Student: A phenylalanine flanked by a glycine and a glutamate marks this site on a putative tRNA (cytidine(34)-2'-O)-methyltransferase from the PVC group.

The target is: MNIVLFQPLIPQNTGTIGRLTVCTDNDLHLIKPLGFELDEKKIKKAGMDYWPHVKLHIHESWEDFLNNTPEDKTMVFCTTKCKKTIYEHTFTEDDYLIFGNESHGLPPEFYENFQDSLCTIPMRGDHLRSHNLANSVSIVTYEAIRQISYT

The starting minibinder, 81 residues long, is: RREQILRAIWVHKSKVKYADDQVYRELGRMAIAVLEKLLRGEEAEAEAREFDREVAKQEGDDNVLWLLRFQVEVIEDIINQ

Computed backbone of the complex, before any changes:
Amino acid sequence: MNIVLFQPLIPQNTGTIGRLTVCTDNDLHLIKPLGFELDEKKIKKAGMDYWPHVKLHIHESWEDFLNNTPEDKTMVFCTTKCKKTIYEHTFTEDDYLIFGNESHGLPPEFYENFQDSLCTIPMRGDHLRSHNLANSVSIVTYEAIRQISYT
Amino acid sequence: RREQILRAIWVHKSKVKYADDQVYRELGRMAIAVLEKLLRGEEAEAEAREFDREVAKQEGDDNVLWLLRFQVEVIEDIINQ
């Protein structure tokens, strides 16, 4: 699978996600602009010994990402702004799992343009906050792995 | 240095400025003011310390607050270059 971070802002989250992608043998895509430099020490600290092993892809923009992505591949956008849960989506090994940034999530036009490709992690609490980005990636990645490898 | 400052301004203008919380929006404006002084080559250590103190008063673990805490460190790194 392909883990895609749209304009990530916090280097520690990207580092933690990088470690996850090595542990799960997935590719990591970062869509510029980033809120940090790629040589940021905080990425390496959070990624520990795993960061050099990340299958890393850097895209100059969303449009650049789309131009370099095969048209027959499924994109799934994880957001709090929809009703379809990750448990109602059927994941495949070639899927691109798209996550918004830590501040504003995805651009507003994505919710209209990709309406049929949105999914959400259900939350049971009455809290107004979303999951941390690294936690969101972990939850969705392991639901996908459960479907692909254990069902 | 200049690219680092411009990236930090971009973070605050396009991301933090539109946070739902009014206090977080004001903190974003403070950070922009500090960064603009640094971009002009002016000293801004006192303003940076005030920004640090105001962010430190905020309690919680939401994504915007974590971003602001990171941006305090970014400003400190710029000043210490």
């Amino acid at each position: 699978m392909n883990i895609v971070l749209f304009q990530p802002l916090i280097p520690q989250n990207t580092g933690t996600i990088g470690r996850l992608t090595v542990c799960t043998d997935n590719d990591l895509h970062l869509i510029k602009p980033l809120g940090f430099e790629l040589d940021e020490k905080k990425i390496k600290k959070a990624g520990m010994d795993y960061w050099p092993h990340v299958k890393l892809h850097i895209h100059e923009s969303w449009e650049d990402f789309l131009n370099n992505t095969p048209e027959d591949k499924t994109m799934v956008f994880c957001t709090t702004k929809c009703k379809k849960t990750i448990y109602e989506h059927t994941f495949t090994e070639d899927d691109y799992l798209i996550f918004g940034n830590e501040s504003h999530g995805l651009p507003p036009e994505f919710y209209e343009n990709f309406q049929d490709s949105l999914c959400t992690i259900p939350m049971r609490g009455d809290h107004l906050r979303s999951h941390n980005l690294a936690n969101s990636v972990s939850i969705v990645t392991y639901e996908a792995i459960r479907q692909i490898s254990y069902t | 240095r200049r690219e680092q400052i411009l990236r930090a301004i971009w973070v605050h203008k396009s991301k933090v400025k539109y946070a739902d919380d009014q206090v977080y929006r004001e903190l974003g404006r403070m950070a922009i003011a500090v960064l603009e002084k640094l971009l002009r080559g002016e000293e801004a250590e006192a303003e940076a310390r005030e920004f640090d103190r105001e962010v430190a008063k905020q309690e919680g673990d939401d994504n915007v607050l974590w971003l602001l805490r990171f941006q305090v460190e970014v400003i400190e790194d710029i000043i210490n270059q």

How do we judge mutations to the binder?

Tutor: We compare each mutant with the template, the best design so far. All structures and outcomes here are computed rather than measured, and real binding may differ.

Student: What's the binding verdict on D61L?

Tutor: Unfavorable: much weaker predicted binding. The binder's D61 lies in a loop with no lasting target contact, yet with leucine the binder has no reliable placement. The contacts don't explain why.

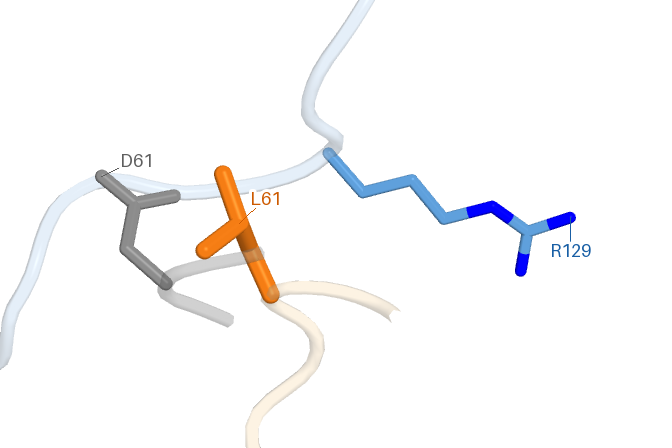
D61L near target R129, with the old side chain gray, the new one orange and target residues blue. These views use one predicted model apiece and draw its polar contacts as dashes; a bond that most other predictions lack is treated as absent in the text.

Student: Rate K15I as a modification.

Tutor: Highly beneficial, by prediction, and it becomes the template. In helix 1, K15 hydrogen-bonds to target Q7, makes a backbone hydrogen bond with S103 and lies against L9, S103 and H104. Isoleucine only grazes S103, but the binder's S14 gains a hydrogen bond to that serine. Perhaps burying lysine's charge costs more than its contacts repay.

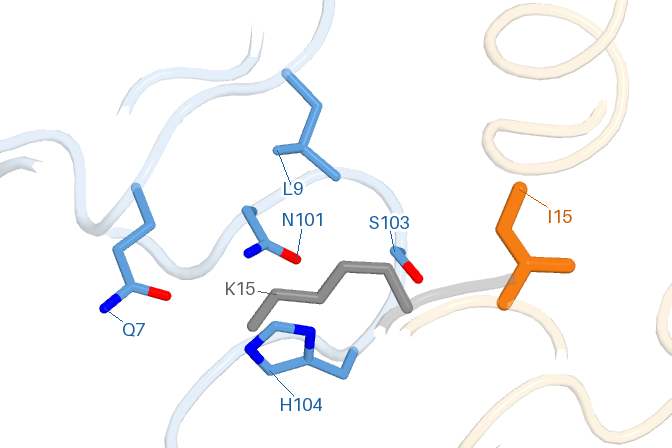
K15I with target Q7, L9, S103 and H104.

Student: With R7H+L67K, would the complex be more or less stable?

Tutor: Much less stable, as modelled. In helix 1, R7 lies along target G35, F36 and E37, forming a salt bridge with E37. In helix 4, L67 meets target L9, I10 and S103. The mutant finds no convincing position. Losing the bridge or putting a charge against hydrophobic residues could each be responsible.

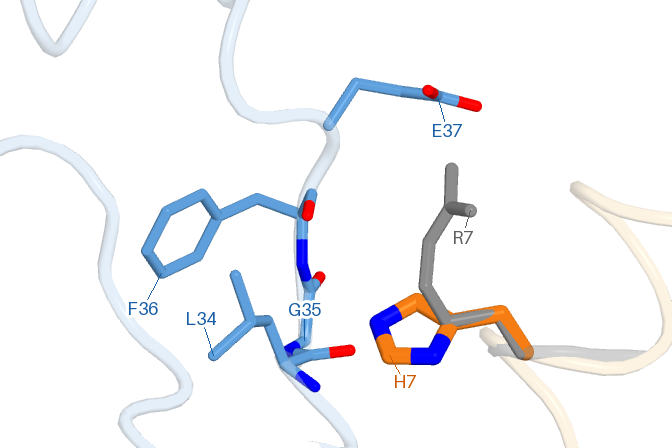
R7H, overlaid on the template's pose, with target G35, F36 and E37.

Student: What's the verdict on R7A?

Tutor: Unfavorable: far weaker binding is expected. Alanine still touches target G35 and F36 but loses the salt bridge. The binder's E3 and V11 pick up contacts with target E37 and G35, while its S14, N63 and F70 lose theirs with target S103, E102 and K42. Arginine may therefore help position the whole binder.

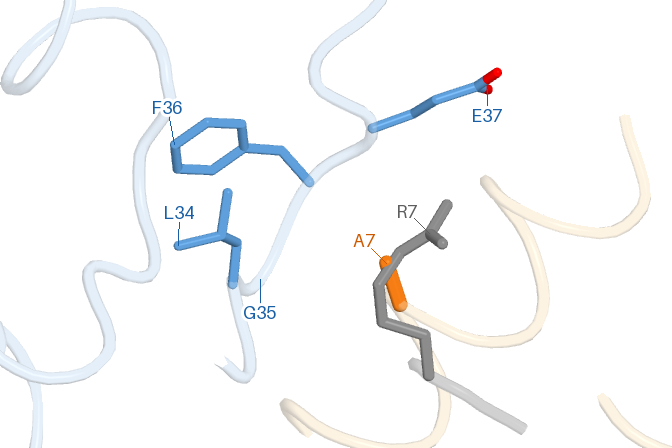
R7A with target G35, F36 and E37.

Student: How would you rate W10R?

Tutor: Very harmful, the prediction says. W10, in helix 1, rests against target Q7, L9 and P33, whereas arginine only skims P33 and L34. A flexible, charged side chain probably covers this largely nonpolar patch less well than a broad ring.

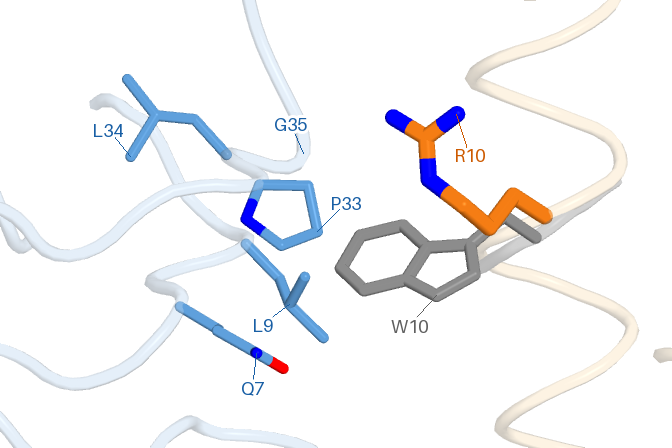
W10R with target Q7, L9, P33 and L34.

Student: Would Y18L make the complex more or less stable?

Tutor: Less stable, as computed. Both residues contact target H104 from helix 1, so the contacts alone don't explain it. An aromatic ring may fit better against histidine.

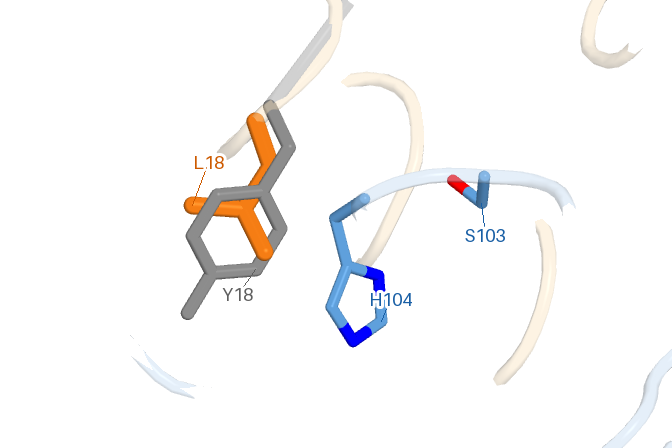
Y18L with target S103 and H104.

Student: What's the verdict on F70Y?

Tutor: Favorable: stronger predicted binding, so it joins K15I in the template. F70, in helix 4, sits against target P11 and K42. Tyrosine keeps both contacts and also reaches target E40 with a hydrogen bond. Its hydroxyl seems to add a polar partner without disturbing the ring's fit.

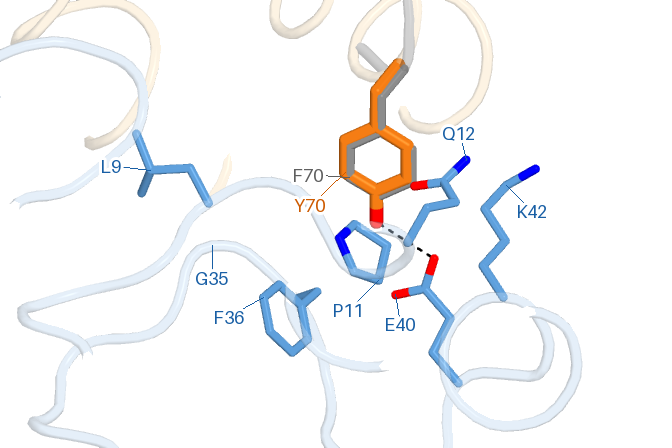
F70Y with target P11, E40 and K42.

Student: Rate W10N+V23A.

Tutor: Very harmful, according to the model. Asparagine gives up tryptophan's contacts with target Q7, L9 and P33 and holds none of its own. Position 23, in helix 2, has no persistent target contact as either residue. The missing ring is the likelier cause, though the two mutations aren't separated.

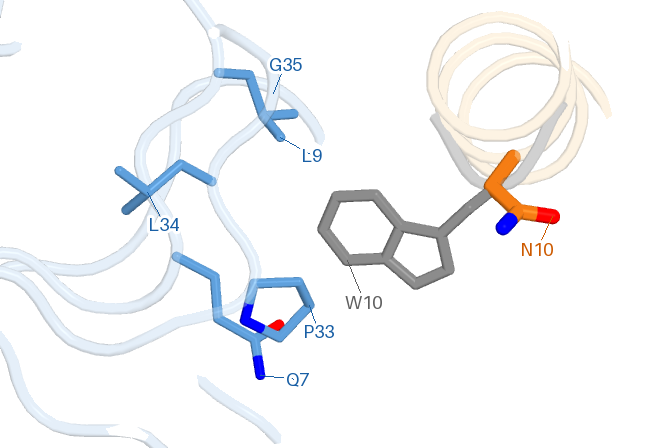
W10N with target Q7, L9 and P33.

Student: If N63T went in, would the complex be more or less stable?

Tutor: Less stable, by prediction. N63, in helix 4, touches target E102 and hydrogen-bonds to S130. Threonine keeps the E102 contact but loses the bond, perhaps because its reach is shorter.

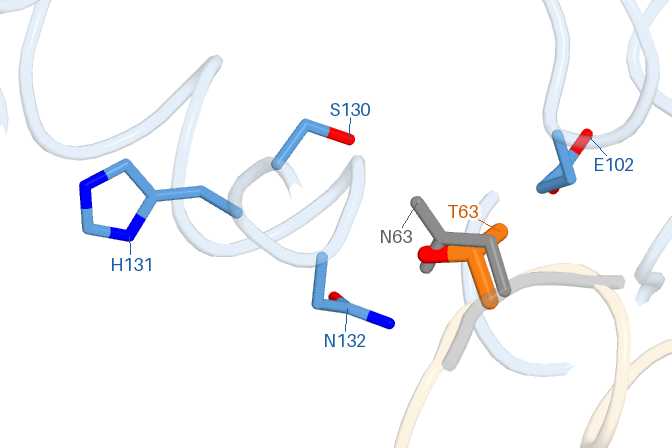
N63T with target E102 and S130.

Student: And the verdict on N63Y?

Tutor: Unfavorable: much weaker modelled binding. Tyrosine trades target E102 and S130 for H131 and N132, hydrogen-bonding to the N132 backbone. Meanwhile, the binder's S14 loses a hydrogen bond to target H104, and its L67 loses touch with target S103. The bulky ring may nudge the binder out of place.

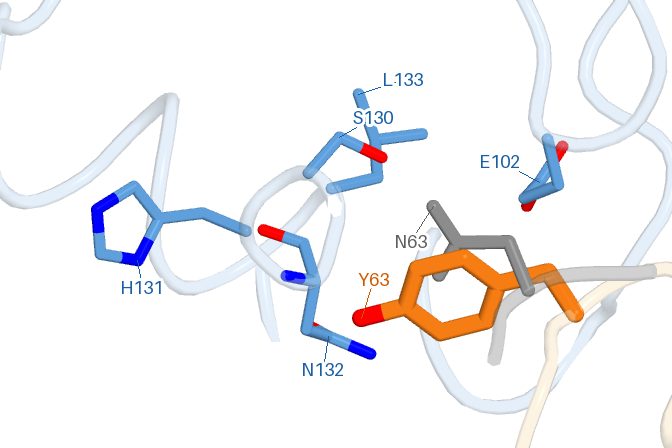
N63Y with target E102, S130, H131 and N132.

Student: How does Q4Y+R7Y rate?

Tutor: Very harmful, as computed, with no dependable binding arrangement. Q4, in helix 1, has no regular target partner, while R7 supplies the bridge to target E37 and contacts with G35 and F36. Given R7A, losing arginine is a plausible cause, but Q4Y may contribute.

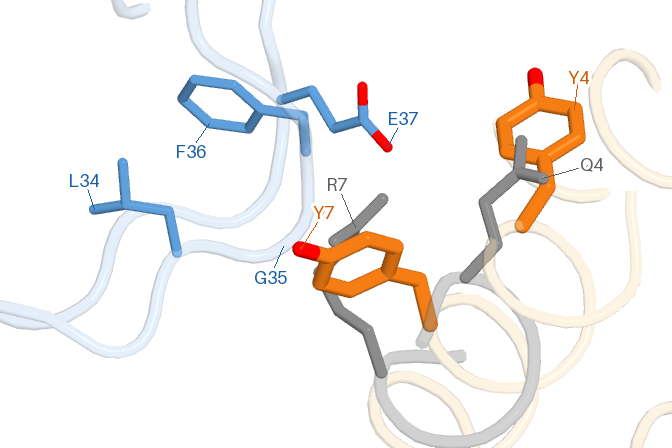
Q4Y+R7Y with target G35, F36 and E37.

Student: Would I15M leave the complex more or less stable?

Tutor: Less stable, the model suggests. Isoleucine and methionine both merely brush target S103, so the contacts leave the difference unexplained.

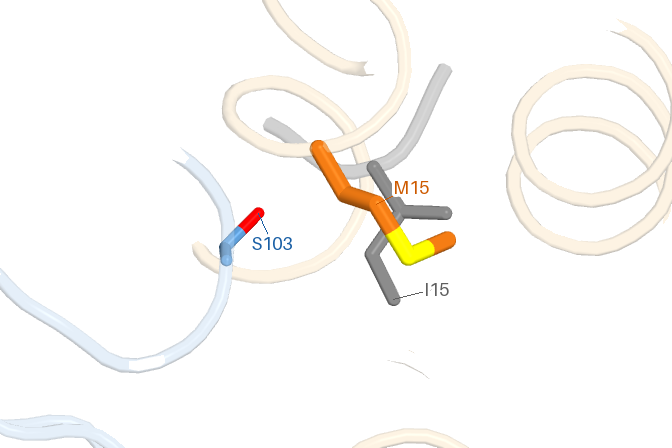
I15M with target S103.

Student: What's the binding verdict on R7F?

Tutor: Unfavorable: far weaker binding is predicted, and the binder can't be placed with confidence. Phenylalanine offers bulk where arginine meets target G35 and F36, but it can't pair with E37. Size alone appears insufficient.

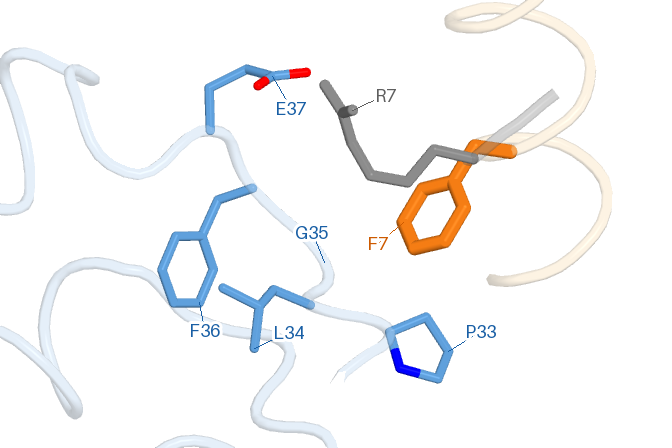
R7F with target G35, F36 and E37.

Student: Rate R7V.

Tutor: Very harmful, by prediction. Valine keeps target G35 but loses F36 and the E37 bridge. As with alanine and phenylalanine, the positive charge is gone, which is the likely common cause.

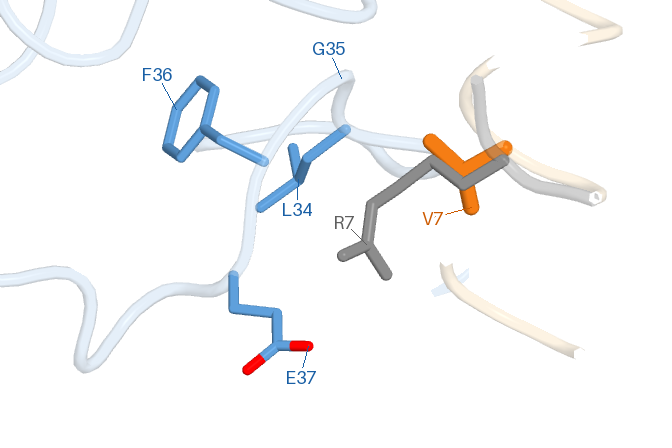
R7V with target G35, F36 and E37.

Student: With S14Q+W66Q, is the complex more or less stable?

Tutor: More stable, as modelled, and both enter the template. In helix 1, S14 hydrogen-bonds to target S103 and H104, while glutamine simply leans against H104. Position 66, in helix 4, has only glancing contact with target I10 before and after. Better packing or removal of a little-used hydrophobic ring might help, but neither mutation can be credited alone.

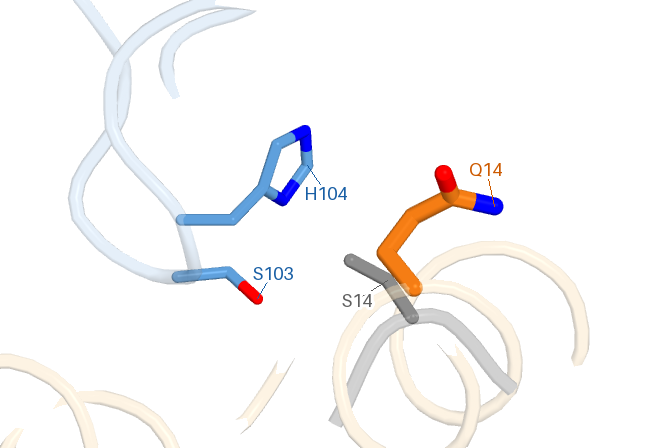
S14Q with target S103 and H104.

Student: What's the verdict on W10Y+D62I?

Tutor: Unfavorable: much weaker expected binding. Tyrosine hydrogen-bonds to target Q7 and keeps P33, but loses tryptophan's contact with L9. In the binder's loop, isoleucine settles against target R129, which D62 scarcely reaches. Uncovering L9 fits the other W10 mutants, though removing a negative charge near R129 could also matter.

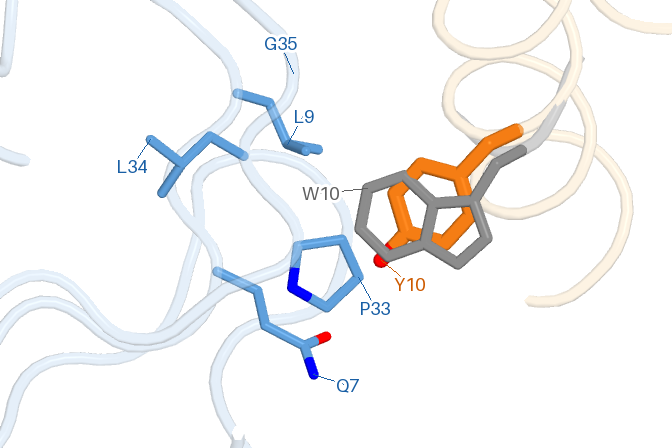
W10Y with target Q7, L9 and P33.

Student: Which design comes out best overall?

Tutor: The one carrying S14Q+K15I+W66Q+F70Y. It is predicted to bind far better than the start, with a confidently modelled interface.

Its sequence is: RREQILRAIWVHKQIVKYADDQVYRELGRMAIAVLEKLLRGEEAEAEAREFDREVAKQEGDDNVLQLLRYQVEVIEDIINQ

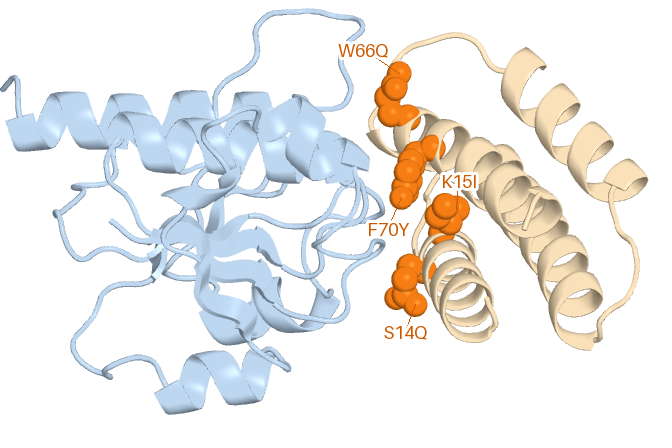
The final complex, with the target pale blue, the binder pale orange and side chains that differ from the start as orange spheres.

Student: So what does this target want from a binder?

Tutor: The predictions favor an interface carried by binder helices 1 and 4. On helix 1, they favor arginine at 7 to pair with target E37, tryptophan at 10 to cover target L9 and P33, and tyrosine at 18 against target H104 and P108. Isoleucine at 15 fares better than lysine or methionine, and glutamines at 14 and 66 are favored as a pair.

On helix 4, they favor asparagine at 63, hydrogen-bonding to target S130 and the H131 backbone, and tyrosine at 70, resting on target P11 and K42 while bonding to E40. The binder's L67 covers target L9 and I10, its V64 meets target S103, and its E73 forms a salt bridge with target K42, though no mutant isolates these three.

They argue against removing the charge at binder position 7, replacing the tryptophan at 10, crowding 63 with a ring, or putting leucine in place of the loop's D61. They also caution against judging by hydrogen bonds alone, since a mutant can lose some and still be predicted to bind better.